The target was the phosphocarrier protein HPr.

HPr sequence: MPERVVTVVPEDGLHARPASKFVETANEFDAEVQVGHIDDNPVNAASMLAVTGLAVTCGDDVQVRAEGPDADAALDELTRILSTPEEDL

Starting antibody Fv, numbered sequentially along each chain: VH: EVQLVQSGAEVKKPGASVKVSCKASGYTFTFGTMHWVRQAPGQGLEWIGGISPNRGKTKYRRKFQGRVTMTADTSTSTVYMELSSLRSEDTAVYYCTRRVPGDGYLGWAYWGQGTLVTVSS VL: DVQVTQSPSSLSASVGDRVTITCRSSQSLRSSSSFNTLSWYLHKPGKAPQLLIYGASNRASGVPDRFSGSGSGTDFTLTISSLQPEDFATYYCLQQYSSPSTFGQGTKVEIK

Predicted complex (target, then binder):
């Protein structure tokens, strides 16, 4: 099962513009994508309400899991967003 | 390279407190969680808790709740674990540990050298 | 809390032996929303633990290929295909599926 752990770099964490970019990007893939804090239940990465409800901030570690035909591509792009400084998004 | 350097061995009496430090280098200190793990003589490894330095967010194993406090000092890139009301059972080697910084995996690849805390009358 | 139990607690083996250690979780680590967060560590007296396997089956950087991990759900296995002198140590599994993170009780691998 494809999954990644990444430290969140954008200053706003998974709120505001970084969250919008993350959720919009997750919706572009056919794979089902989940994101969550380590050792917590993950949420649907394609849901803005669910993602912002995680209260992820800059410096937090998160786990991203994807299932589907384009799962690896989804993980690559989504973890890239999470590890990209906000000014470069 | 990531390095975790801990403070030196401590000898304490029952009822006292001990504060162990872990100085981190080689990565952005506020990124990720620092965990503390101990091993008492003849026993296995035991997770105590962890701290996320970016906001000082902590999680503690229930058996230590109320006796352990973890803090972080971003100006010195150092985390601390303080254990109070010490008992002889708290005699152990204490380790700080963390995963690979950035994009990677969850397993704890980096460990401090360990700090022996001895609690004796 | 999720508990993990290792078997055996200790074993004696010779260089070149195939060694198998199991780790059993009190709850499935594979739920509909789960990430597979079981790891294996090697620990020698006087040294810090060393990560061997993460995500149940992936070797950490620099770990020899004689170490392999397998399993899912509740049953996980660490295998050493041909035991070397440096492999005499105590081995621990760790679950990070659910807080608190919990280690197995350890398996001591001793020279026969």
């Amino acid at each position: 099962m494809p999954e990644r752990v990444v430290t969140v770099v954008p200053e706003d964490g998974l709120h505001a513009r970084p969250a919008s970019k993350f959720v919009e990007t997750a919706n572009e893939f056919d794979a089902e994508v989940q994101v969550g804090h380590i050792d917590d239940n993950p949420v649907n990465a394609a849901s803005m309400l669910a993602v912002t409800g995680l209260a992820v901030t800059c410096g937090d570690d998160v786990q991203v899991r994807a299932e589907g035909p384009d799962a690896d591509a989804a993980l690559d792009e989504l973890t890239r967003i999470l590890s990209t400084p906000e000014e470069d998004l | 390279e990531v390095q975790l350097v801990q403070s030196g061995a401590e000898v304490k009496k029952p009822g006292a407190s001990v504060k162990v430090s872990c100085k981190a280098s080689g990565y952005t200190f506020t990124f990720g969680t620092m965990h503390w793990v101990r091993q008492a003589p003849g026993q296995g490894l035991e997770w105590i808790g962890g701290i996320s330095p970016n906001r000082g967010k902590t999680k503690y194993r229930r058996k230590f709740q109320g006796r352990v406090t973890m803090t972080a000092d971003t100006s010195t890139s150092t985390v601390y674990m303080e254990l109070s009301s010490l008992r002889s059972e708290d005699t152990a080697v204490y380790y700080c540990t963390r995963r690979v910084p950035g994009d990677g995996y969850l397993g704890w690849a980096y460990w401090g050298q360990g700090t022996l805390v001895t609690v004796s009358s | 809390d999720v508990q993990v139990t290792q078997s055996p607690s200790s074993l004696s083996a010779s260089v070149g032996d195939r060694v198998t250690i199991t780790c059993r979780s009190s709850q499935s680590l594979r739920s509909s929303s789960s990430f597979n967060t079981l790891s294996w560590y090697l620990h020698k007296p006087g040294k810090a633990p060393q990560l061997l396997i993460y995500g149940a089956s992936n070797r950490a950087s620099g770990v020899p290929d004689r170490f392999s991990g397998s399993g899912s759900g509740t049953d996980f296995t660490l295998t050493i295909s041909s035991l070397q002198p440096e492999d005499f140590a105590t081995y621990y599994c760790l679950q990070q599926y659910s807080s608190p993170s919990t280690f197995g009780q350890g398996t001591k691998v001793e020279i026969k």

All structures and outcomes below came from a computational model and remain plausible but untested predictions.

## Mutant 1: VH p.Thr33Ile

VH Thr33, in CDR-H1, only grazed HPr Asp61. With isoleucine there, the antibody was expected to be a much weaker binder, so the starting design remained the current lead. The mutant could not be placed reliably on HPr. Isoleucine may have been too bulky or too nonpolar beside the acidic aspartate.

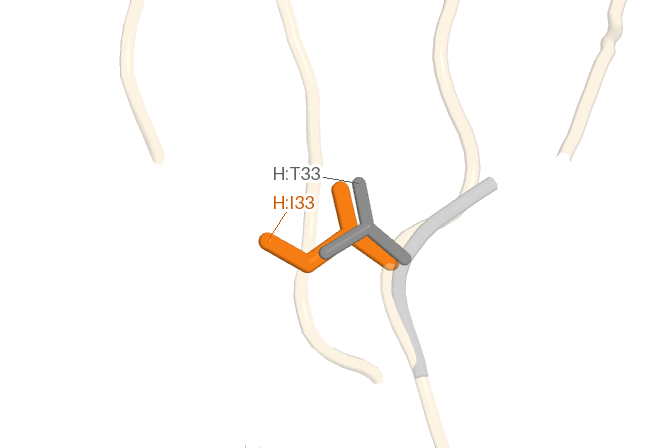
VH p.Thr33Ile, with the old side chain in gray and the new in orange; HPr residues, blue in other close-ups, were too distant to draw. Each close-up shows one of several predicted models, with close polar atoms joined by dashes; a bond that most other predictions lack is treated as absent in the text.

## Mutant 2: VH p.Leu106Tyr

VH Leu106, in CDR-H3, rested against HPr Ile38. Changing it to tyrosine gave a far weaker predicted binder. No dependable binding arrangement emerged, suggesting that a large ring with a polar tip fitted poorly where two aliphatic side chains had met.

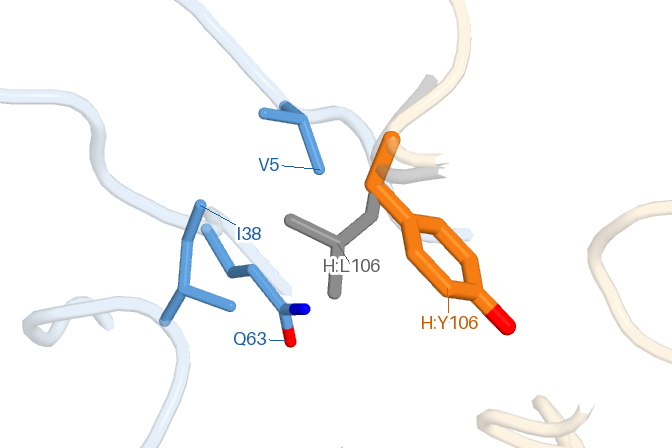
VH p.Leu106Tyr with HPr Val5, Ile38 and Gln63.

## Mutant 3: VH p.Gly102Leu

VH Gly102, in CDR-H3, lightly brushed HPr Val5, Val6 and Thr7. The leucine mutant was expected to bind about as well as the current lead and was not kept.

Leucine found no lasting partner, and the antibody shifted. VH Pro101 gained packing against HPr Val5 and Val6, and VL Phe35 against Val5. Meanwhile, VH Arg99 lost its hold on HPr Val5 and Thr7, and VH Leu106 left HPr Ile38. These changes may have cancelled out.

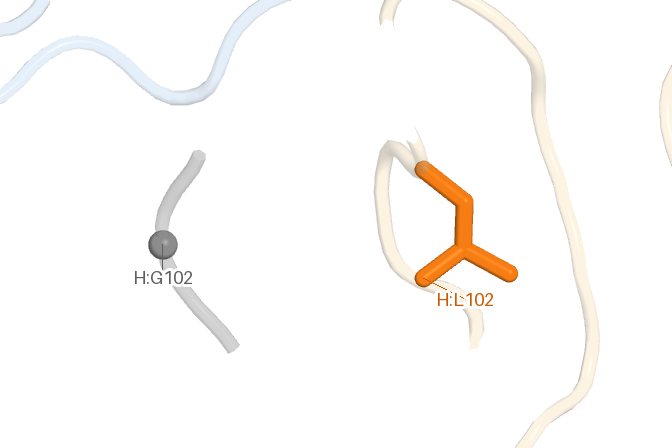
VH p.Gly102Leu, with the previous antibody superimposed on the new pose and no HPr residue near enough to draw.

## Mutant 4: VH p.Gly32Tyr

VH Gly32, in CDR-H1, formed a backbone-to-backbone hydrogen bond with HPr Gly59. Tyrosine was expected to make the antibody a much weaker binder. The model found no convincing complex, perhaps because such closely approaching backbones left no room for a ring.

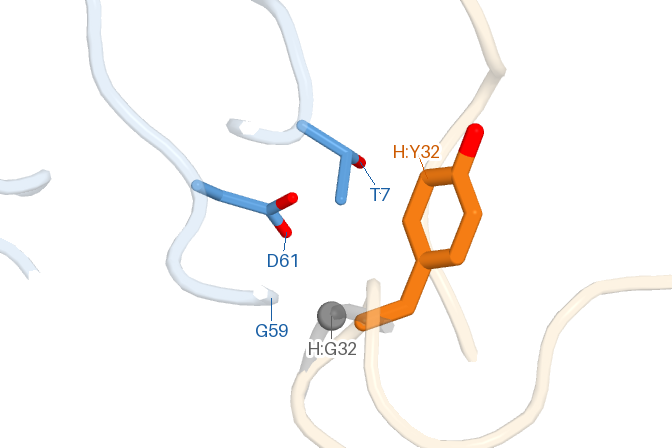
VH p.Gly32Tyr overlaid on the earlier pose, with HPr Thr7, Gly59 and Asp61.

## Mutant 5: VL p.Tyr97Gly

VL Tyr97, in CDR-L3, made only marginal contact with HPr Asp39. The glycine mutant was expected to be a stronger binder and became the current lead. Glycine touched Asp39 just as faintly, so the contacts did not explain the gain. Removing the ring may have relieved crowding among the loops.

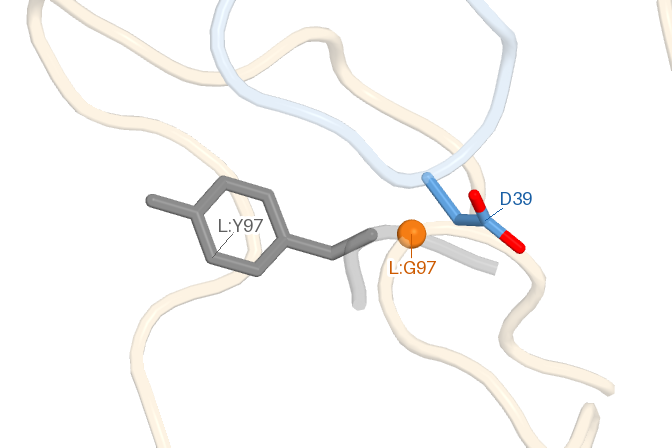
VL p.Tyr97Gly beside HPr Asp39.

## Mutant 6: VH p.Arg99Met

VH Arg99, in CDR-H3, formed a salt bridge with HPr Asp61, hydrogen-bonded to Thr7 and packed against Val5 and Asp61. Methionine produced a far weaker predicted binder, with no reliable placement on HPr. Although long and flexible, methionine lacks arginine's charge and hydrogen-bond donors, which probably anchored this region.

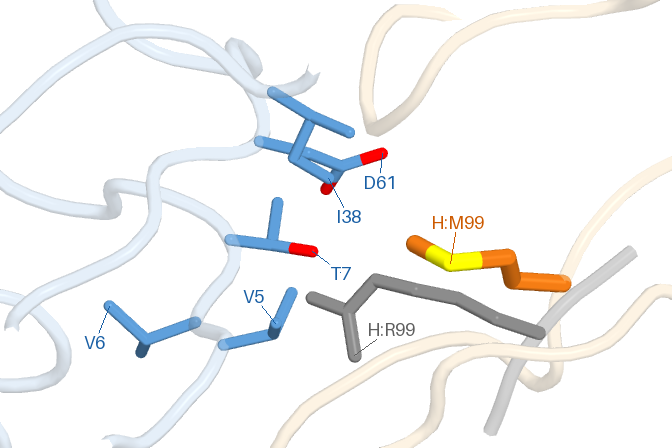
VH p.Arg99Met with HPr Val5, Val6, Thr7, Ile38 and Asp61.

## Mutant 7: VH p.Gly104Leu

The backbone of VH Gly104, in CDR-H3, hydrogen-bonded to that of Val5 in an HPr strand. A much weaker binder was expected with leucine there. The modelled complex became uncertain. Pairing with the strand may have required glycine's small size or its unusual backbone freedom.

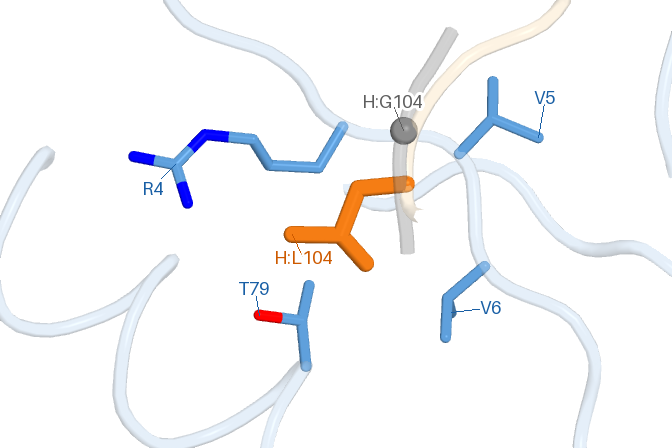
VH p.Gly104Leu with HPr Arg4, Val5, Val6 and Thr79.

## Mutant 8: VH p.Gly104Ser

This mutation put the smaller serine in place of the same glycine, the backbone partner of HPr Val5. The result was expected to be a weaker binder than the current lead.

Serine lost the backbone bond and merely skimmed HPr Arg4 and Val5. The antibody shifted, separating VH Phe31 from HPr Cys58, and VL Phe35 from HPr Pro42 and Arg65. Even a small side chain apparently disturbed the fit.

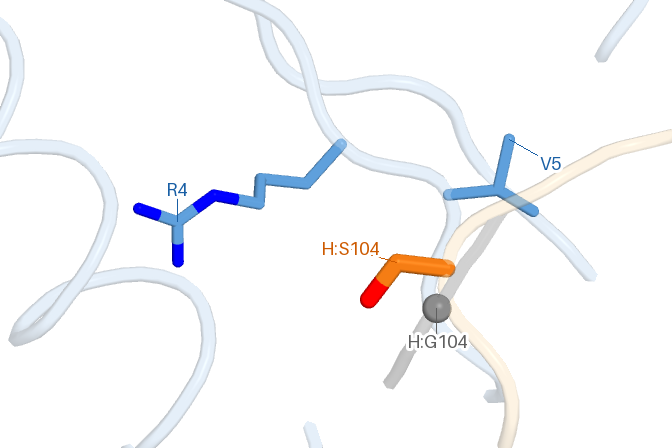
VH p.Gly104Ser beside HPr Arg4 and Val5.

## Mutant 9: VH p.Asp103Ala

In the current lead, VH Asp103 of CDR-H3 made a salt bridge with HPr Arg4, hydrogen-bonded to Thr79 and lay against Val6. Alanine was expected to give a stronger binder, and the mutation was carried forward alongside VL p.Tyr97Gly.

Only the Val6 contact remained. One possible reason was that aspartate's polar bonds had not repaid the cost of stripping water from its charge, whereas alanine met the valine without that penalty.

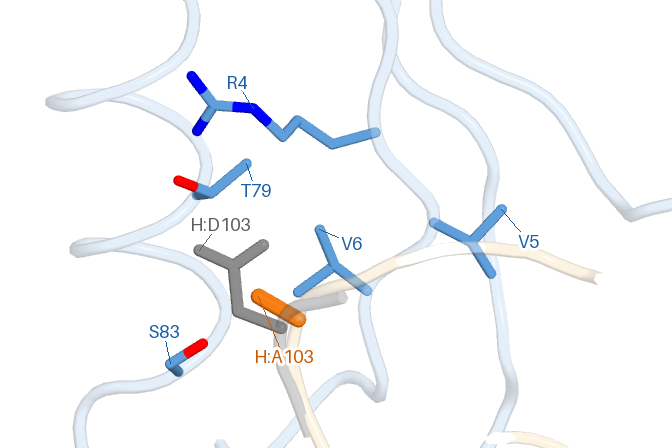
VH p.Asp103Ala with HPr Arg4, Val5, Val6, Thr79 and Ser83.

## Mutant 10: VH p.Thr33Ile

Isoleucine again replaced VH Thr33, which still just reached HPr Asp61 in the updated lead. Once more, a much weaker binder was predicted. No trustworthy complex formed, suggesting that the retained mutations had not made this position more tolerant.

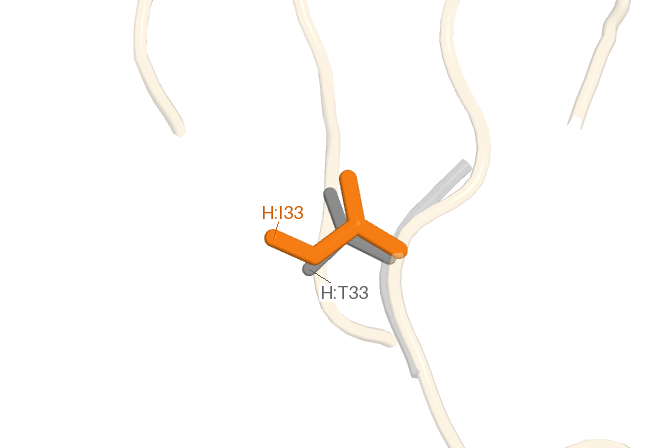
VH p.Thr33Ile in the updated lead, with no HPr residue close enough to show.

## Mutant 11: VH p.Asn54Arg

VH Asn54, in CDR-H2, hydrogen-bonded to the backbone of HPr Cys58. With arginine, the antibody was expected to be a comparable binder, and the current lead stood. Arginine preserved that bond, packed against Cys58 and added a salt bridge to HPr Glu11. The cost of immobilizing a long side chain may have offset these additions.

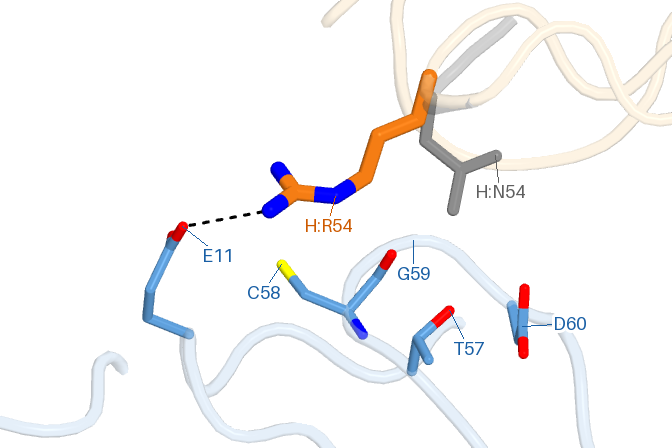
VH p.Asn54Arg with HPr Glu11, Thr57, Cys58, Gly59 and Asp60.

## Mutant 12: VL p.Gly97Ser

VL Gly97, introduced earlier, sat at the fringe of HPr Asp39. Serine left predicted binding essentially unchanged, so glycine stayed. The new residue brushed HPr Ile38, Asp39 and Asp40, while VH Phe31 lost its packing with HPr Cys58, and VH Leu106 with HPr Val5. Smallness, rather than glycine specifically, seemed to matter here.

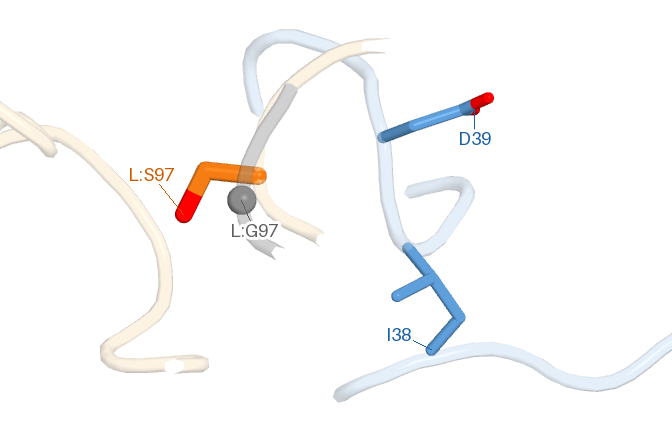
VL p.Gly97Ser beside HPr Ile38 and Asp39.

## Mutant 13: VH p.Tyr105Glu

VH Tyr105, in CDR-H3, had only a glancing contact with HPr Val5. The glutamate mutant was expected to be a weaker binder.

Glutamate made no persistent contact with HPr. Elsewhere, VH Lys59 gained packing with HPr Asp39, VH Arg99 a hydrogen bond to the HPr Val5 backbone, and the VH Gly102 backbone one to HPr Thr7. These gains did not explain the decline. The ring may have supported the loop, or the acidic target surface may have disfavored another negative charge.

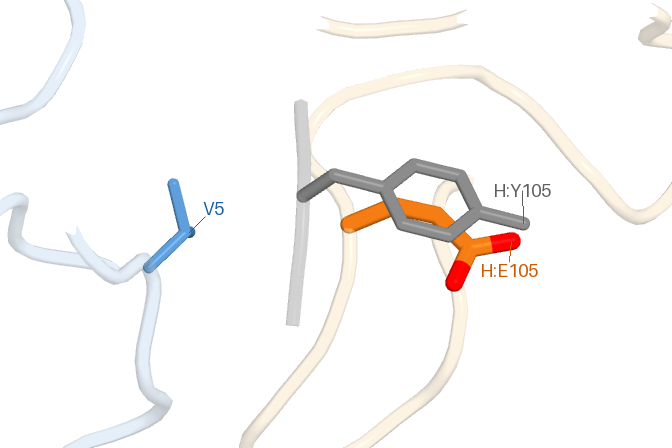
VH p.Tyr105Glu near HPr Val5.

## Mutant 14: VH p.Gly104Asp

Aspartate replaced VH Gly104, whose backbone paired with HPr Val5. The prediction was for a much weaker binder. That hydrogen bond survived, but VH Gly102 lost its backbone bond with HPr Thr7, and VH Ala103 came away from HPr Val6. Together with leucine and serine, this suggested that a side chain here upset the loop's fit along the strand.

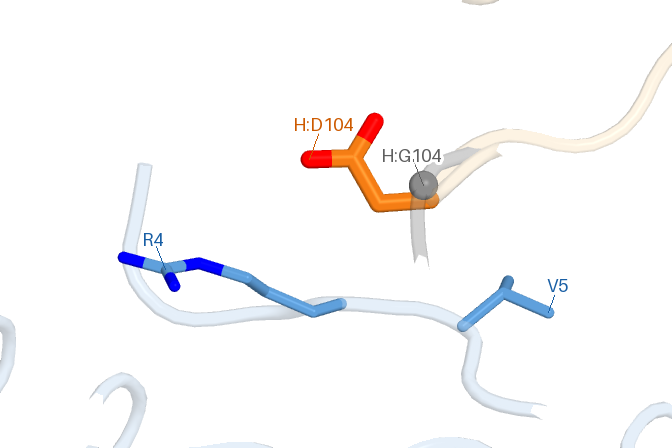
VH p.Gly104Asp beside HPr Arg4 and Val5.

## Mutant 15: VL p.Asn36Ser

VL Asn36, in CDR-L1, scarcely reached HPr Glu3. Shortening it to serine was expected to yield a stronger binder, and this mutant became the current lead. Serine had no stable contact with HPr, leaving the gain unexplained, although it may have let the surrounding loop settle better.

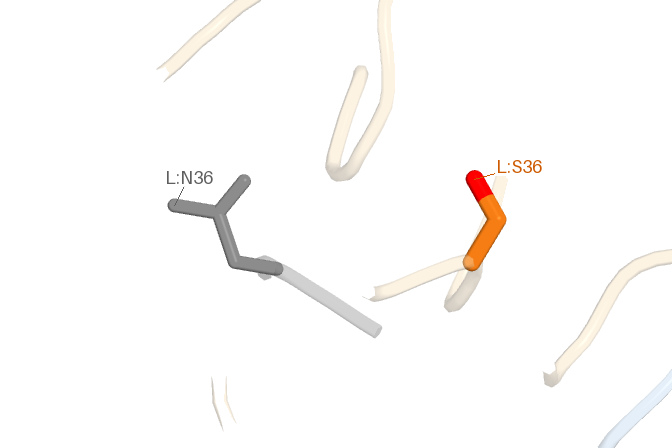
VL p.Asn36Ser, with the previous antibody superimposed on the new pose and no HPr residue within drawing range.

## The resulting design

The best design combined VH p.Asp103Ala with VL p.Asn36Ser/p.Tyr97Gly. It was expected to be a much stronger binder than the starting antibody, and its interface was modelled with confidence.

Final sequence: VH: EVQLVQSGAEVKKPGASVKVSCKASGYTFTFGTMHWVRQAPGQGLEWIGGISPNRGKTKYRRKFQGRVTMTADTSTSTVYMELSSLRSEDTAVYYCTRRVPGAGYLGWAYWGQGTLVTVSS VL: DVQVTQSPSSLSASVGDRVTITCRSSQSLRSSSSFSTLSWYLHKPGKAPQLLIYGASNRASGVPDRFSGSGSGTDFTLTISSLQPEDFATYYCLQQGSSPSTFGQGTKVEIK

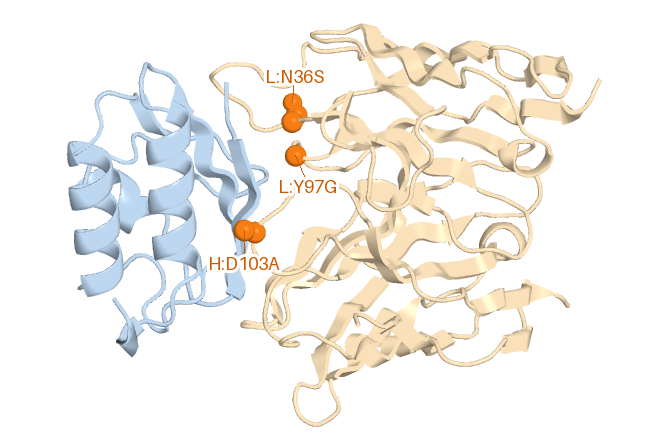
The final complex, with HPr in pale blue, the antibody in pale orange and the mutated side chains as orange spheres.

## What the predictions favored

The predictions favored a CDR-H3 lying closely along the HPr strand from Val5 to Thr7. VH Gly102 and Gly104 supplied backbone hydrogen bonds, with a small, nonpolar Ala103 between them. The positive charge of VH Arg99 suited HPr Asp61, and aliphatic VH Leu106 suited HPr Val5 and Ile38.

Around this core, VH Gly32 paired with HPr Gly59, while the aromatic VH Phe31 and VL Phe35 provided broad packing. VH Lys59 and VL Arg30 formed salt bridges with HPr Asp39 and Glu3, respectively, although neither they nor the phenylalanines were mutated.

Gains came from smaller side chains at VH 103, VL 36 and VL 97, whereas an extra salt bridge from VH 54 brought no clear benefit. The predictions argued against replacing VH Gly104, adding bulk at VH 32, 33 or 106, removing the charge at VH 99, or exchanging VH Tyr105 for an acidic residue.